Student: How does an antibody grip a surface where arginines and acidic groups lie beside exposed leucines? That is the problem posed by this DUF6968 domain-containing protein from Nitrobacteraceae.

The target sequence is: MEEFMARTLMVQAKDNSQRVDVQIFPPKAGKSSWECAWQIKWPDRTRANSAHGVDSVQALLHAMQMVGSELYTSQEHRSGLLTWKEGYSGYGFPVPARIRDLLLRDDARFL

The starting Fv is: VH: QITLKESGPTLVKPTQTLTLTCTFSGFSVSSSGFGASWIRQPPGKALEWLALIFGSGKTVNNPSLKSRLTVTKDTSKNQVVLTMTNMDPVDTATYYCARESGSYSFDYWGQGTLVTVSS VL: DIQMTQSPSSLSTSVGDRVTITCRASQGIDNNLAWYQQKPGKAPKLLIYEATSLQSGVASRFSGSGSGTDFTFTISSLQPEDVATYFCQQSYEAYVTFGQGTKLEIK

A model of the two together, with the target as the first chain:
């Protein structure tokens, strides 16, 4: 099944690194709101949920913010072991305003 | 073996700045994944969370108090420091520091220090 | 902000009885919930983390259940030493809120 949006991050360990697979699925109209499902496949666990919005754009934005929040509050981030790409300090996901102070340099600069 | 101890003044006058220090023993504030919090409890009332500080030195603050709070860490002394400006009698409380467990719960607490704000 | 409503505010029961305390969050918090015991003049003691996980060194008569918005704390058989105030704590997205507490007394 092809996902709508995907990103691969890495968890760095002493002698190896492991993949972290982020997927965001197409927003769908629900009974009372739009829903946008997401998941994060960590090496040892899978996290998944849905965001909600008044339209598909807001649901998608909220899903990206929920993913950003998951990454920035994770132990992998707090331990300094989570990376996205070389030369970029951050993960390329926005966060809710109340935790914006947690953002790494490039996420704070560009998002 | 892990212990936390709050230190600082027990009596503060209104408008003054409170500085409290939490000293960790048996655990380093430089540890990977470190987290700690300041939490207060007015006499006979519920606990109120003040701030979280992480190993990076970044913080998340209670928004109702954010303009008055600064939380820092001093790695050379293995300490976390709370500074709270413009103290008022409503700030009278027992102030705790607590270690964040990795799951955003607090598994080790200091004994607490009662701070009275009075003329 | 996420409000935590805890009930009941006080409870008086007998040794050996089953005790149930609930917390309700104003929005979904997944399993980001902890339960604490606090005795007069002492710091809180963590009993349950991640809604259902028993903290190391805590007696097995204590348990937690629930996810999302509705959470329950249970003492399967009340002991005399369990007289205390019990409260929940949510931590969704690294923001922390405490419930107002439940005073537990023995008849």
């Amino acid at each position: 099944m092809e996902e709508f949006m995907a990103r691969t991050l890495m968890v760095q360990a002493k002698d190896n690194s492991q993949r972290v697979d982020v997927q965001i699925f197409p927003p769908k109209a629900g009974k009372s709101s739009w829903e946008c499902a997401w998941q994060i496949k960590w090496p040892d666990r899978t996290r998944a949920n849905s965001a909600h919005g008044v339209d598909s754009v807001q649901a998608l934005l909220h899903a990206m913010q929920m993913v950003g929040s998951e990454l920035y509050t994770s132990q992998e981030h707090r331990s300094g072991l989570l990376t996205w790409k070389e030369g970029y300090s951050g993960y390329g996901f926005p966060v809710p305003a109340r935790i914006r102070d947690l953002l790494l340099r490039d996420d704070a600069r560009f998002l | 073996q892990i212990t936390l101890k709050e230190s600082g003044p027990t009596l503060v006058k209104p408008t003054q700045t409170l500085t409290l220090t939490c000293t960790f023993s048996g655990f380093s504030v430089s540890s990977s994944g470190f987290g700690a919090s300041w939490i207060r409890q007015p006499p006979g009332k519920a606990l109120e969370w003040l701030a979280l500080i992480f190993g990076s030195g970044k913080t998340v603050n209670n928004p109702s108090l954010k303009s008055r709070l600064t939380v820092t860490k001093d790695t050379s002394k293995n300490q976390v420091v709370l500074t709270m400006t413009n103290m008022d009698p409503v700030d009278t409380a027992t102030y705790y520091c607590a270690r964040e467990s990795g799951s955003y719960s607090f598994d080790y607490w200091g004994q607490g220090t009662l701070v009275t704000v009075s003329s | 902000d996420i409000q935590m409503t805890q009930s009941p505010s006080s409870l008086s029961t007998s040794v050996g009885d089953r005790v149930t305390i609930t917390c309700r969050a104003s929005q979904g918090i997944d399993n980001n919930l902890a339960w604490y015991q606090q005795k007069p003049g002492k710091a809180p003691k963590l009993l349950i983390y991640e809604a259902t996980s028993l903290q190391s060194g805590v007696a097995s008569r204590f348990s937690g259940s629930g996810s999302g918005t509705d959470f329950t704390f249970t003492i399967s058989s009340l002991q005399p030493e369990d007289v205390a105030t019990y409260f929940c704590q949510q931590s969704y997205e690294a923001y922390v809120t405490f419930g107002q507490g439940t005073k537990l007394e023995i008849k």

Tutor: It has to satisfy polar groups while covering nonpolar ones. Every structure and binding outcome here is a computer prediction, not a measurement. Numbering is sequential along each chain; antibody residues carry VH or VL, and all others are the target's.

Student: VH E100, in CDR-H3, forms a salt bridge with target R78. What does VH E100Q do?

Tutor: Predicted affinity is far lower than for the start, our first reference, and no reliable pose emerges. Glutamine keeps roughly the same shape, so the negative charge is probably what matters.

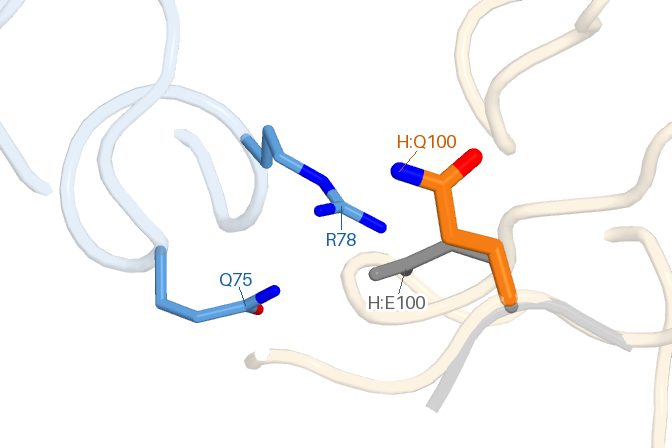
VH E100Q is overlaid on the reference pose near Q75 and R78, with the old side chain gray, the new one orange and target residues blue. Here and below, any dashes link polar atoms that lie close in one sampled model; the text goes by what most predictions agree on, which may be fewer bonds.

Student: What about VH F34W, in CDR-H1, where phenylalanine just grazes R78?

Tutor: That design is expected to be a much weaker binder. Its placement is uncertain; perhaps the larger ring does not fit within the loop.

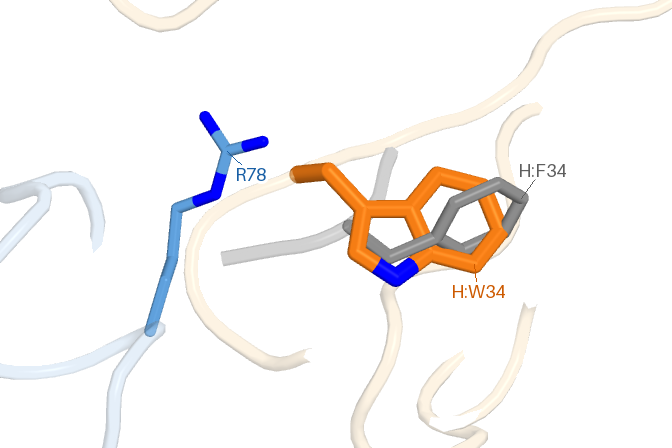
VH F34W is laid onto the reference pose beside R78.

Student: Neighboring VH G35 also brushes R78. How does VH G35N fare?

Tutor: It is predicted to be very damaging, with no dependable pose. There may be no room for a side chain here.

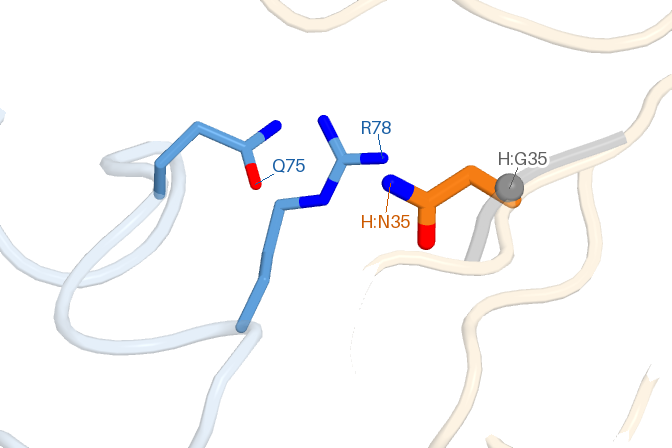
VH G35N appears in the reference pose with Q75 and R78.

Student: In CDR-H2, VH K58 rests against L102 and hydrogen-bonds to the L103 backbone. What happens with VH K58M?

Tutor: The design is predicted to bind far more weakly, and cannot be placed with confidence. Methionine offers a long nonpolar chain but lacks the ammonium group, which likely secures lysine to the target backbone.

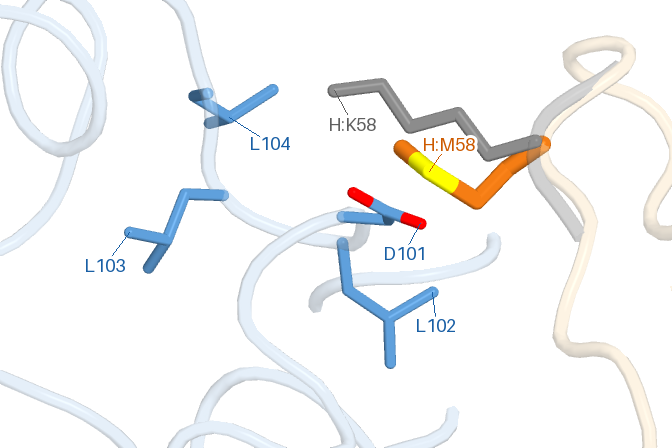
VH K58M is overlaid on the reference pose by D101, L102, L103 and L104.

Student: VL D30, in CDR-L1, makes a salt bridge with R47. And VL D30S?

Tutor: Predicted affinity is higher, and this becomes the reference. Serine hydrogen-bonds to R47, VL N32 gains a bond to the same arginine, and the VL G28 backbone gains one to N49, although VH Y104 stops packing against R78. A small neutral residue may let the loop form a polar network worth more than the salt bridge.

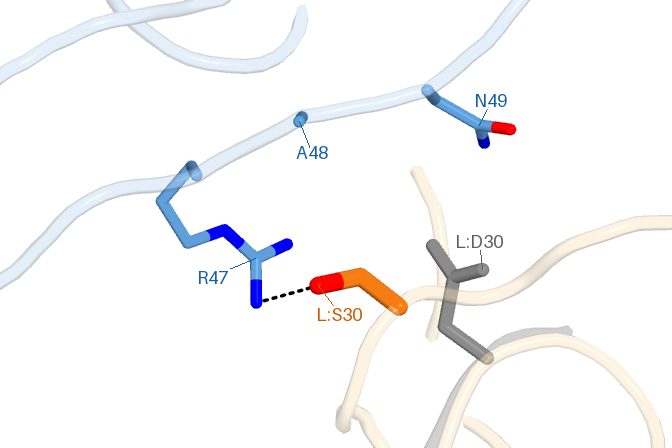
VL D30S is shown with R47, A48 and N49.

Student: Back at VH G35, with its faint contact to R78, what does VH G35W give?

Tutor: A much weaker binder is expected, with no convincing pose. Asparagine and tryptophan both fare badly, suggesting a need for glycine's size or backbone freedom.

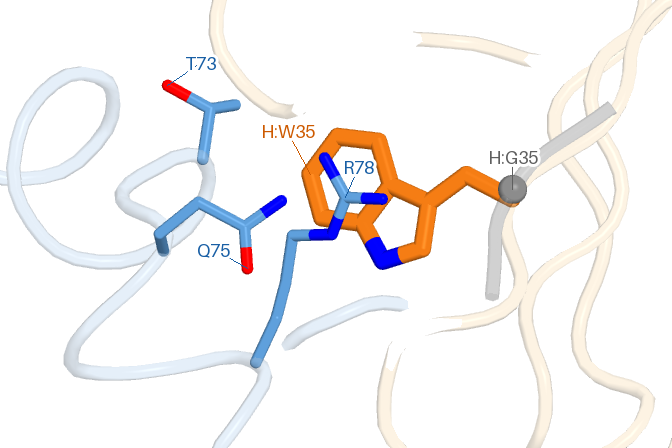
VH G35W is placed in the reference pose near T73, Q75 and R78.

Student: In this reference, VH K58 lies against L102 and bonds to the D101 backbone. What about VH K58D?

Tutor: It is predicted to be strongly deleterious. The antibody docks differently, with aspartate only skimming L111. A short acid cannot donate lysine's hydrogen bond and may be repelled by D101.

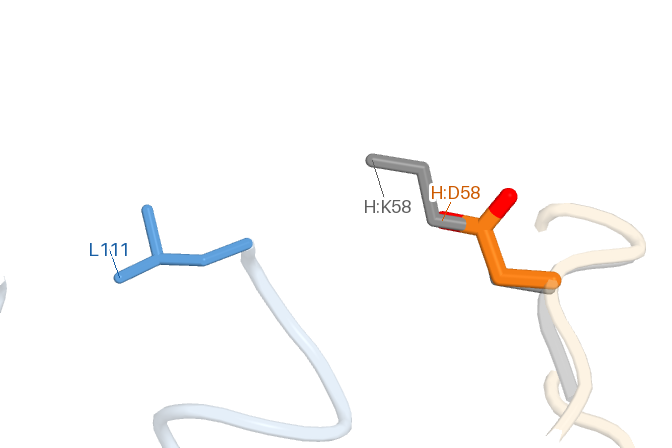
VH K58D is shown near L111, with the reference laid onto the new pose.

Student: VH Y104, in CDR-H3, presses on T73 and hydrogen-bonds to its backbone and to R78. How does VH Y104Q compare?

Tutor: Predicted affinity is much lower. In an altered pose, glutamine bonds to S89 and D106 and leans on R105. The original arrangement probably depends on tyrosine supplying both a packing ring and a well-placed hydroxyl.

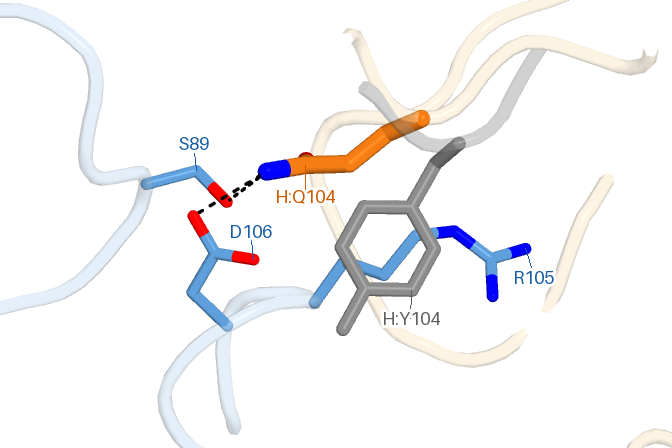
VH Y104Q appears with S89, R105 and D106, the reference overlaid on the new pose.

Student: VL Y92, in CDR-L3, hydrogen-bonds to N49 and E70. What follows from VL Y92H?

Tutor: This design is predicted to bind more weakly. Histidine holds no consistent contact, and VL E93 loses a backbone hydrogen bond with R98. The shorter side chain likely cannot reach tyrosine's partners.

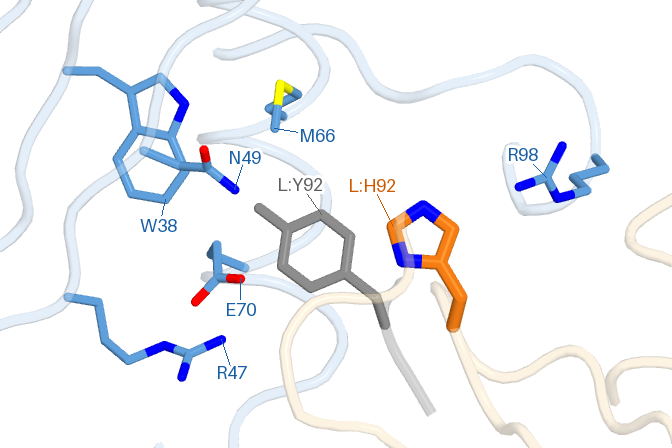
VL Y92H is shown among W38, R47, N49, M66, E70 and R98.

Student: VH G33, in CDR-H1, bonds to R78 through its backbone. What does VH G33D do?

Tutor: It is predicted to be beneficial, and joins VL D30S in the reference. Aspartate only lightly touches Q75 and R78, so the contacts do not explain the gain. Extra negative charge near the arginine is one possibility.

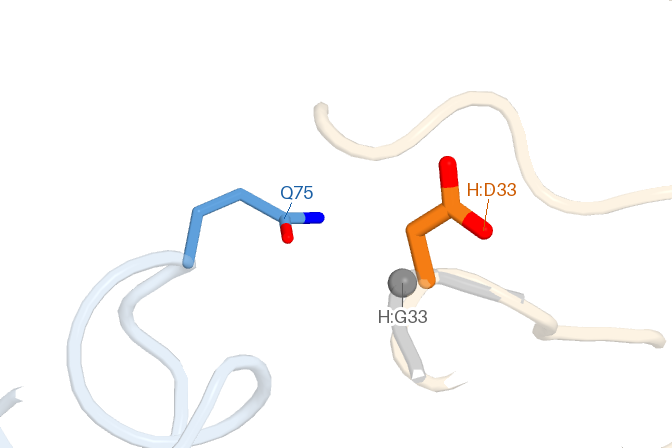
VH G33D is shown beside Q75.

Student: VL Q27, in CDR-L1, has marginal contact with M66. How about VL Q27V?

Tutor: Predicted affinity is lower. Valine makes no lasting contact, and so small a difference leaves the cause unclear. Its branched side chain might disturb the loop.

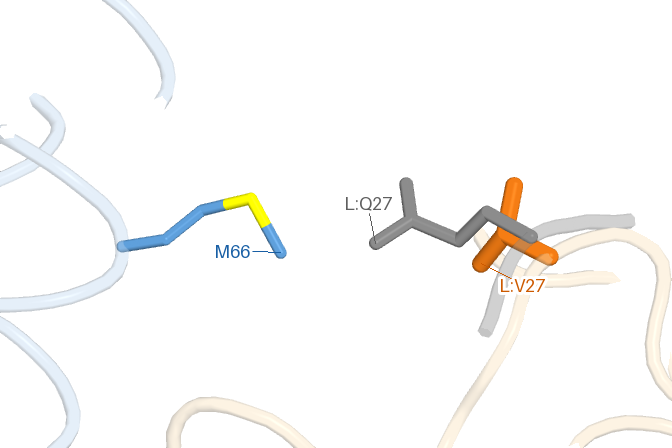
VL Q27V appears with M66.

Student: VL Y92 now lies against M66 while bonding to N49 and E70. What happens with VL Y92L?

Tutor: The design is expected to be a weaker binder. Leucine merely grazes R98, though the VH D33 backbone picks up a bond to R78. Hydrophobicity alone apparently cannot replace tyrosine's reach and hydroxyl.

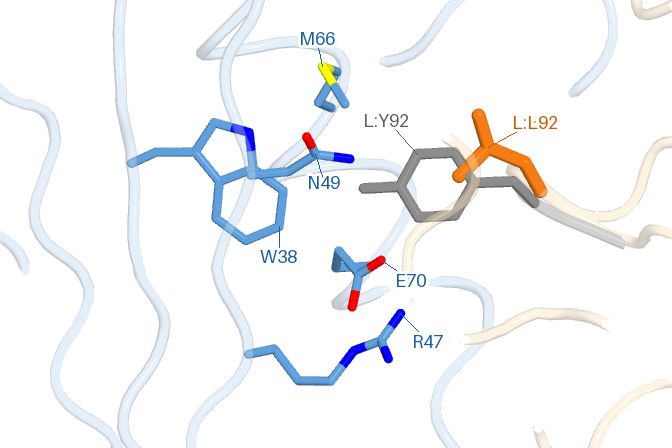
VL Y92L is drawn with W38, R47, N49, M66 and E70.

Student: Nearby in CDR-L3, VL A94 scarcely reaches T73 and I99. And VL A94M?

Tutor: That substitution is predicted to be highly damaging. Yet methionine packs against both residues, and the VH D33 backbone gains a bond to R78, so the contacts do not account for it. The added bulk may strain the surrounding fit.

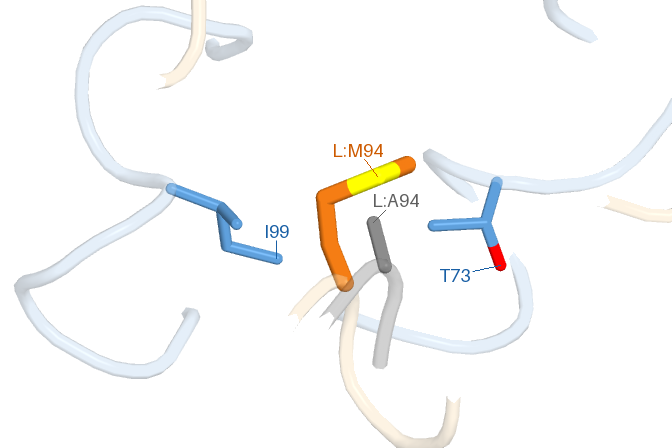
VL A94M is shown with T73 and I99.

Student: What does VL Y92D do, replacing the tyrosine that meets N49, E70 and M66?

Tutor: Predicted affinity is far lower. Aspartate finds no stable partner, and the bonds from VL G28 to N49 and from VL N31 and VL N32 to R47 disappear, despite a new salt bridge between VH K66 and D101. Losing the ring while putting an acid near E70 plausibly dislodges CDR-L1 too.

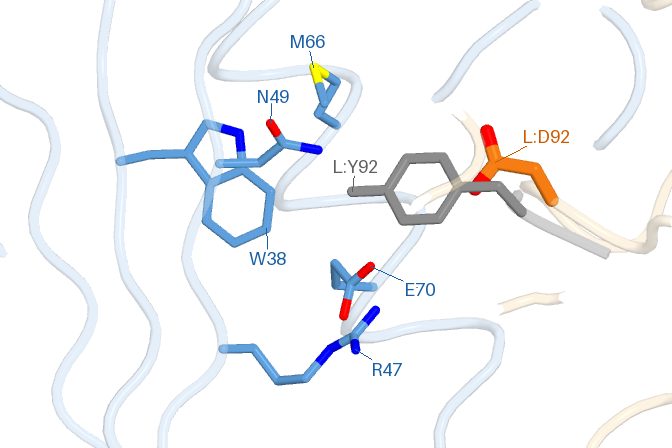
VL Y92D appears among W38, R47, N49, M66 and E70.

Student: VH K58 currently rests on L102 and bonds to the backbones of L102 and L103. How does VH K58D fare in this reference?

Tutor: Again the design is predicted to bind much more weakly. The pose changes and aspartate has no persistent contact, suggesting the same mismatch of length and charge.

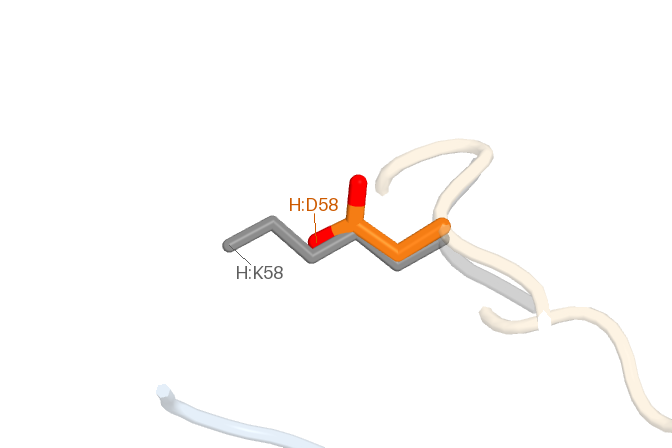
VH K58D is shown with the reference laid onto the new pose and no target residue close enough to draw.

Student: And VH K58N, against that same L102 and L103 stretch?

Tutor: It is predicted to be severely deleterious, with no trustworthy pose. Asparagine can donate hydrogen bonds but is short and neutral. Taken with methionine and aspartate, this suggests the position needs both reach and positive charge.

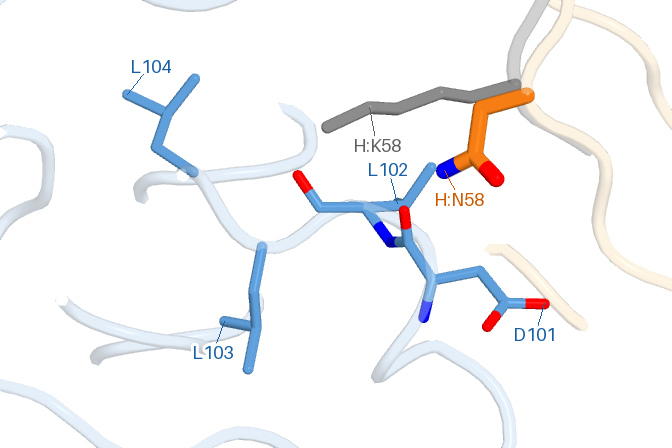
VH K58N is laid onto the reference pose near D101, L102, L103 and L104.

Student: VH G102, in CDR-H3, bonds to Q75 through its backbone. What about VH G102W?

Tutor: Predicted affinity is much lower. The antibody sits differently, and tryptophan keeps no regular contact. Glycine probably permits a close approach that a large ring blocks.

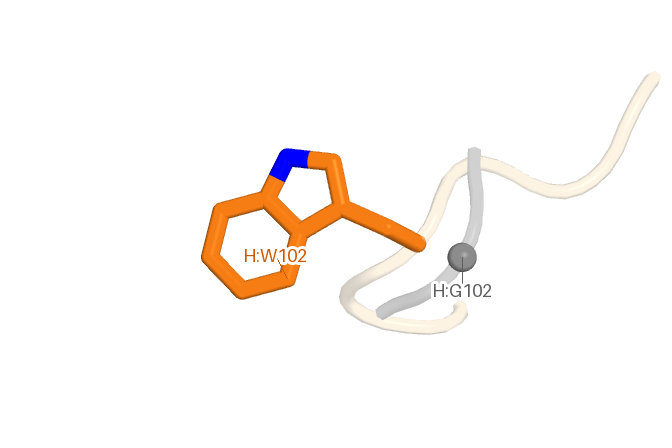
VH G102W appears with the reference overlaid on the new pose and no target residue within drawing range.

Student: Which design ranks highest overall?

Tutor: The one carrying VL D30S and VH G33D. It is predicted to bind far more tightly than the start, with moderate confidence in the modelled interface.

Its sequence is: VH: QITLKESGPTLVKPTQTLTLTCTFSGFSVSSSDFGASWIRQPPGKALEWLALIFGSGKTVNNPSLKSRLTVTKDTSKNQVVLTMTNMDPVDTATYYCARESGSYSFDYWGQGTLVTVSS VL: DIQMTQSPSSLSTSVGDRVTITCRASQGISNNLAWYQQKPGKAPKLLIYEATSLQSGVASRFSGSGSGTDFTFTISSLQPEDVATYFCQQSYEAYVTFGQGTKLEIK

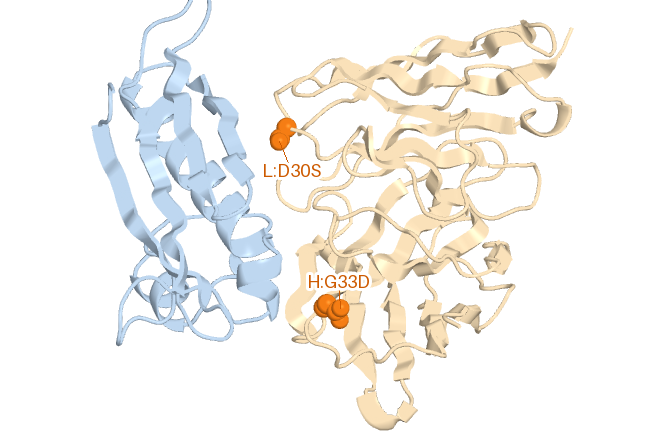
The whole complex shows the target in pale blue and the antibody in pale orange, with the VL D30S and VH G33D side chains as orange spheres.

Student: So what does this target want from a binder?

Tutor: The predictions favor surrounding R78 with an acid at VH 100 and a tyrosine at VH 104 that also meets T73, with aspartate nearby at VH 33. They favor lysine at VH 58 for the backbone around L102, tyrosine at VL 92 for N49, E70 and M66, and serine over aspartate at VL 30, among neutral hydrogen-bonding partners for R47. VH F54 and VH V60 cover L102, while VL E93 and VL Y95 engage R98, though no substitution tests these.

The predictions also favor keeping glycine at VH 35 and VH 102 and glutamine at VL 27. They argue against extra bulk at VH 34 or VL 94, and against acids at VH 58 or VL 92, where the target has acids of its own nearby.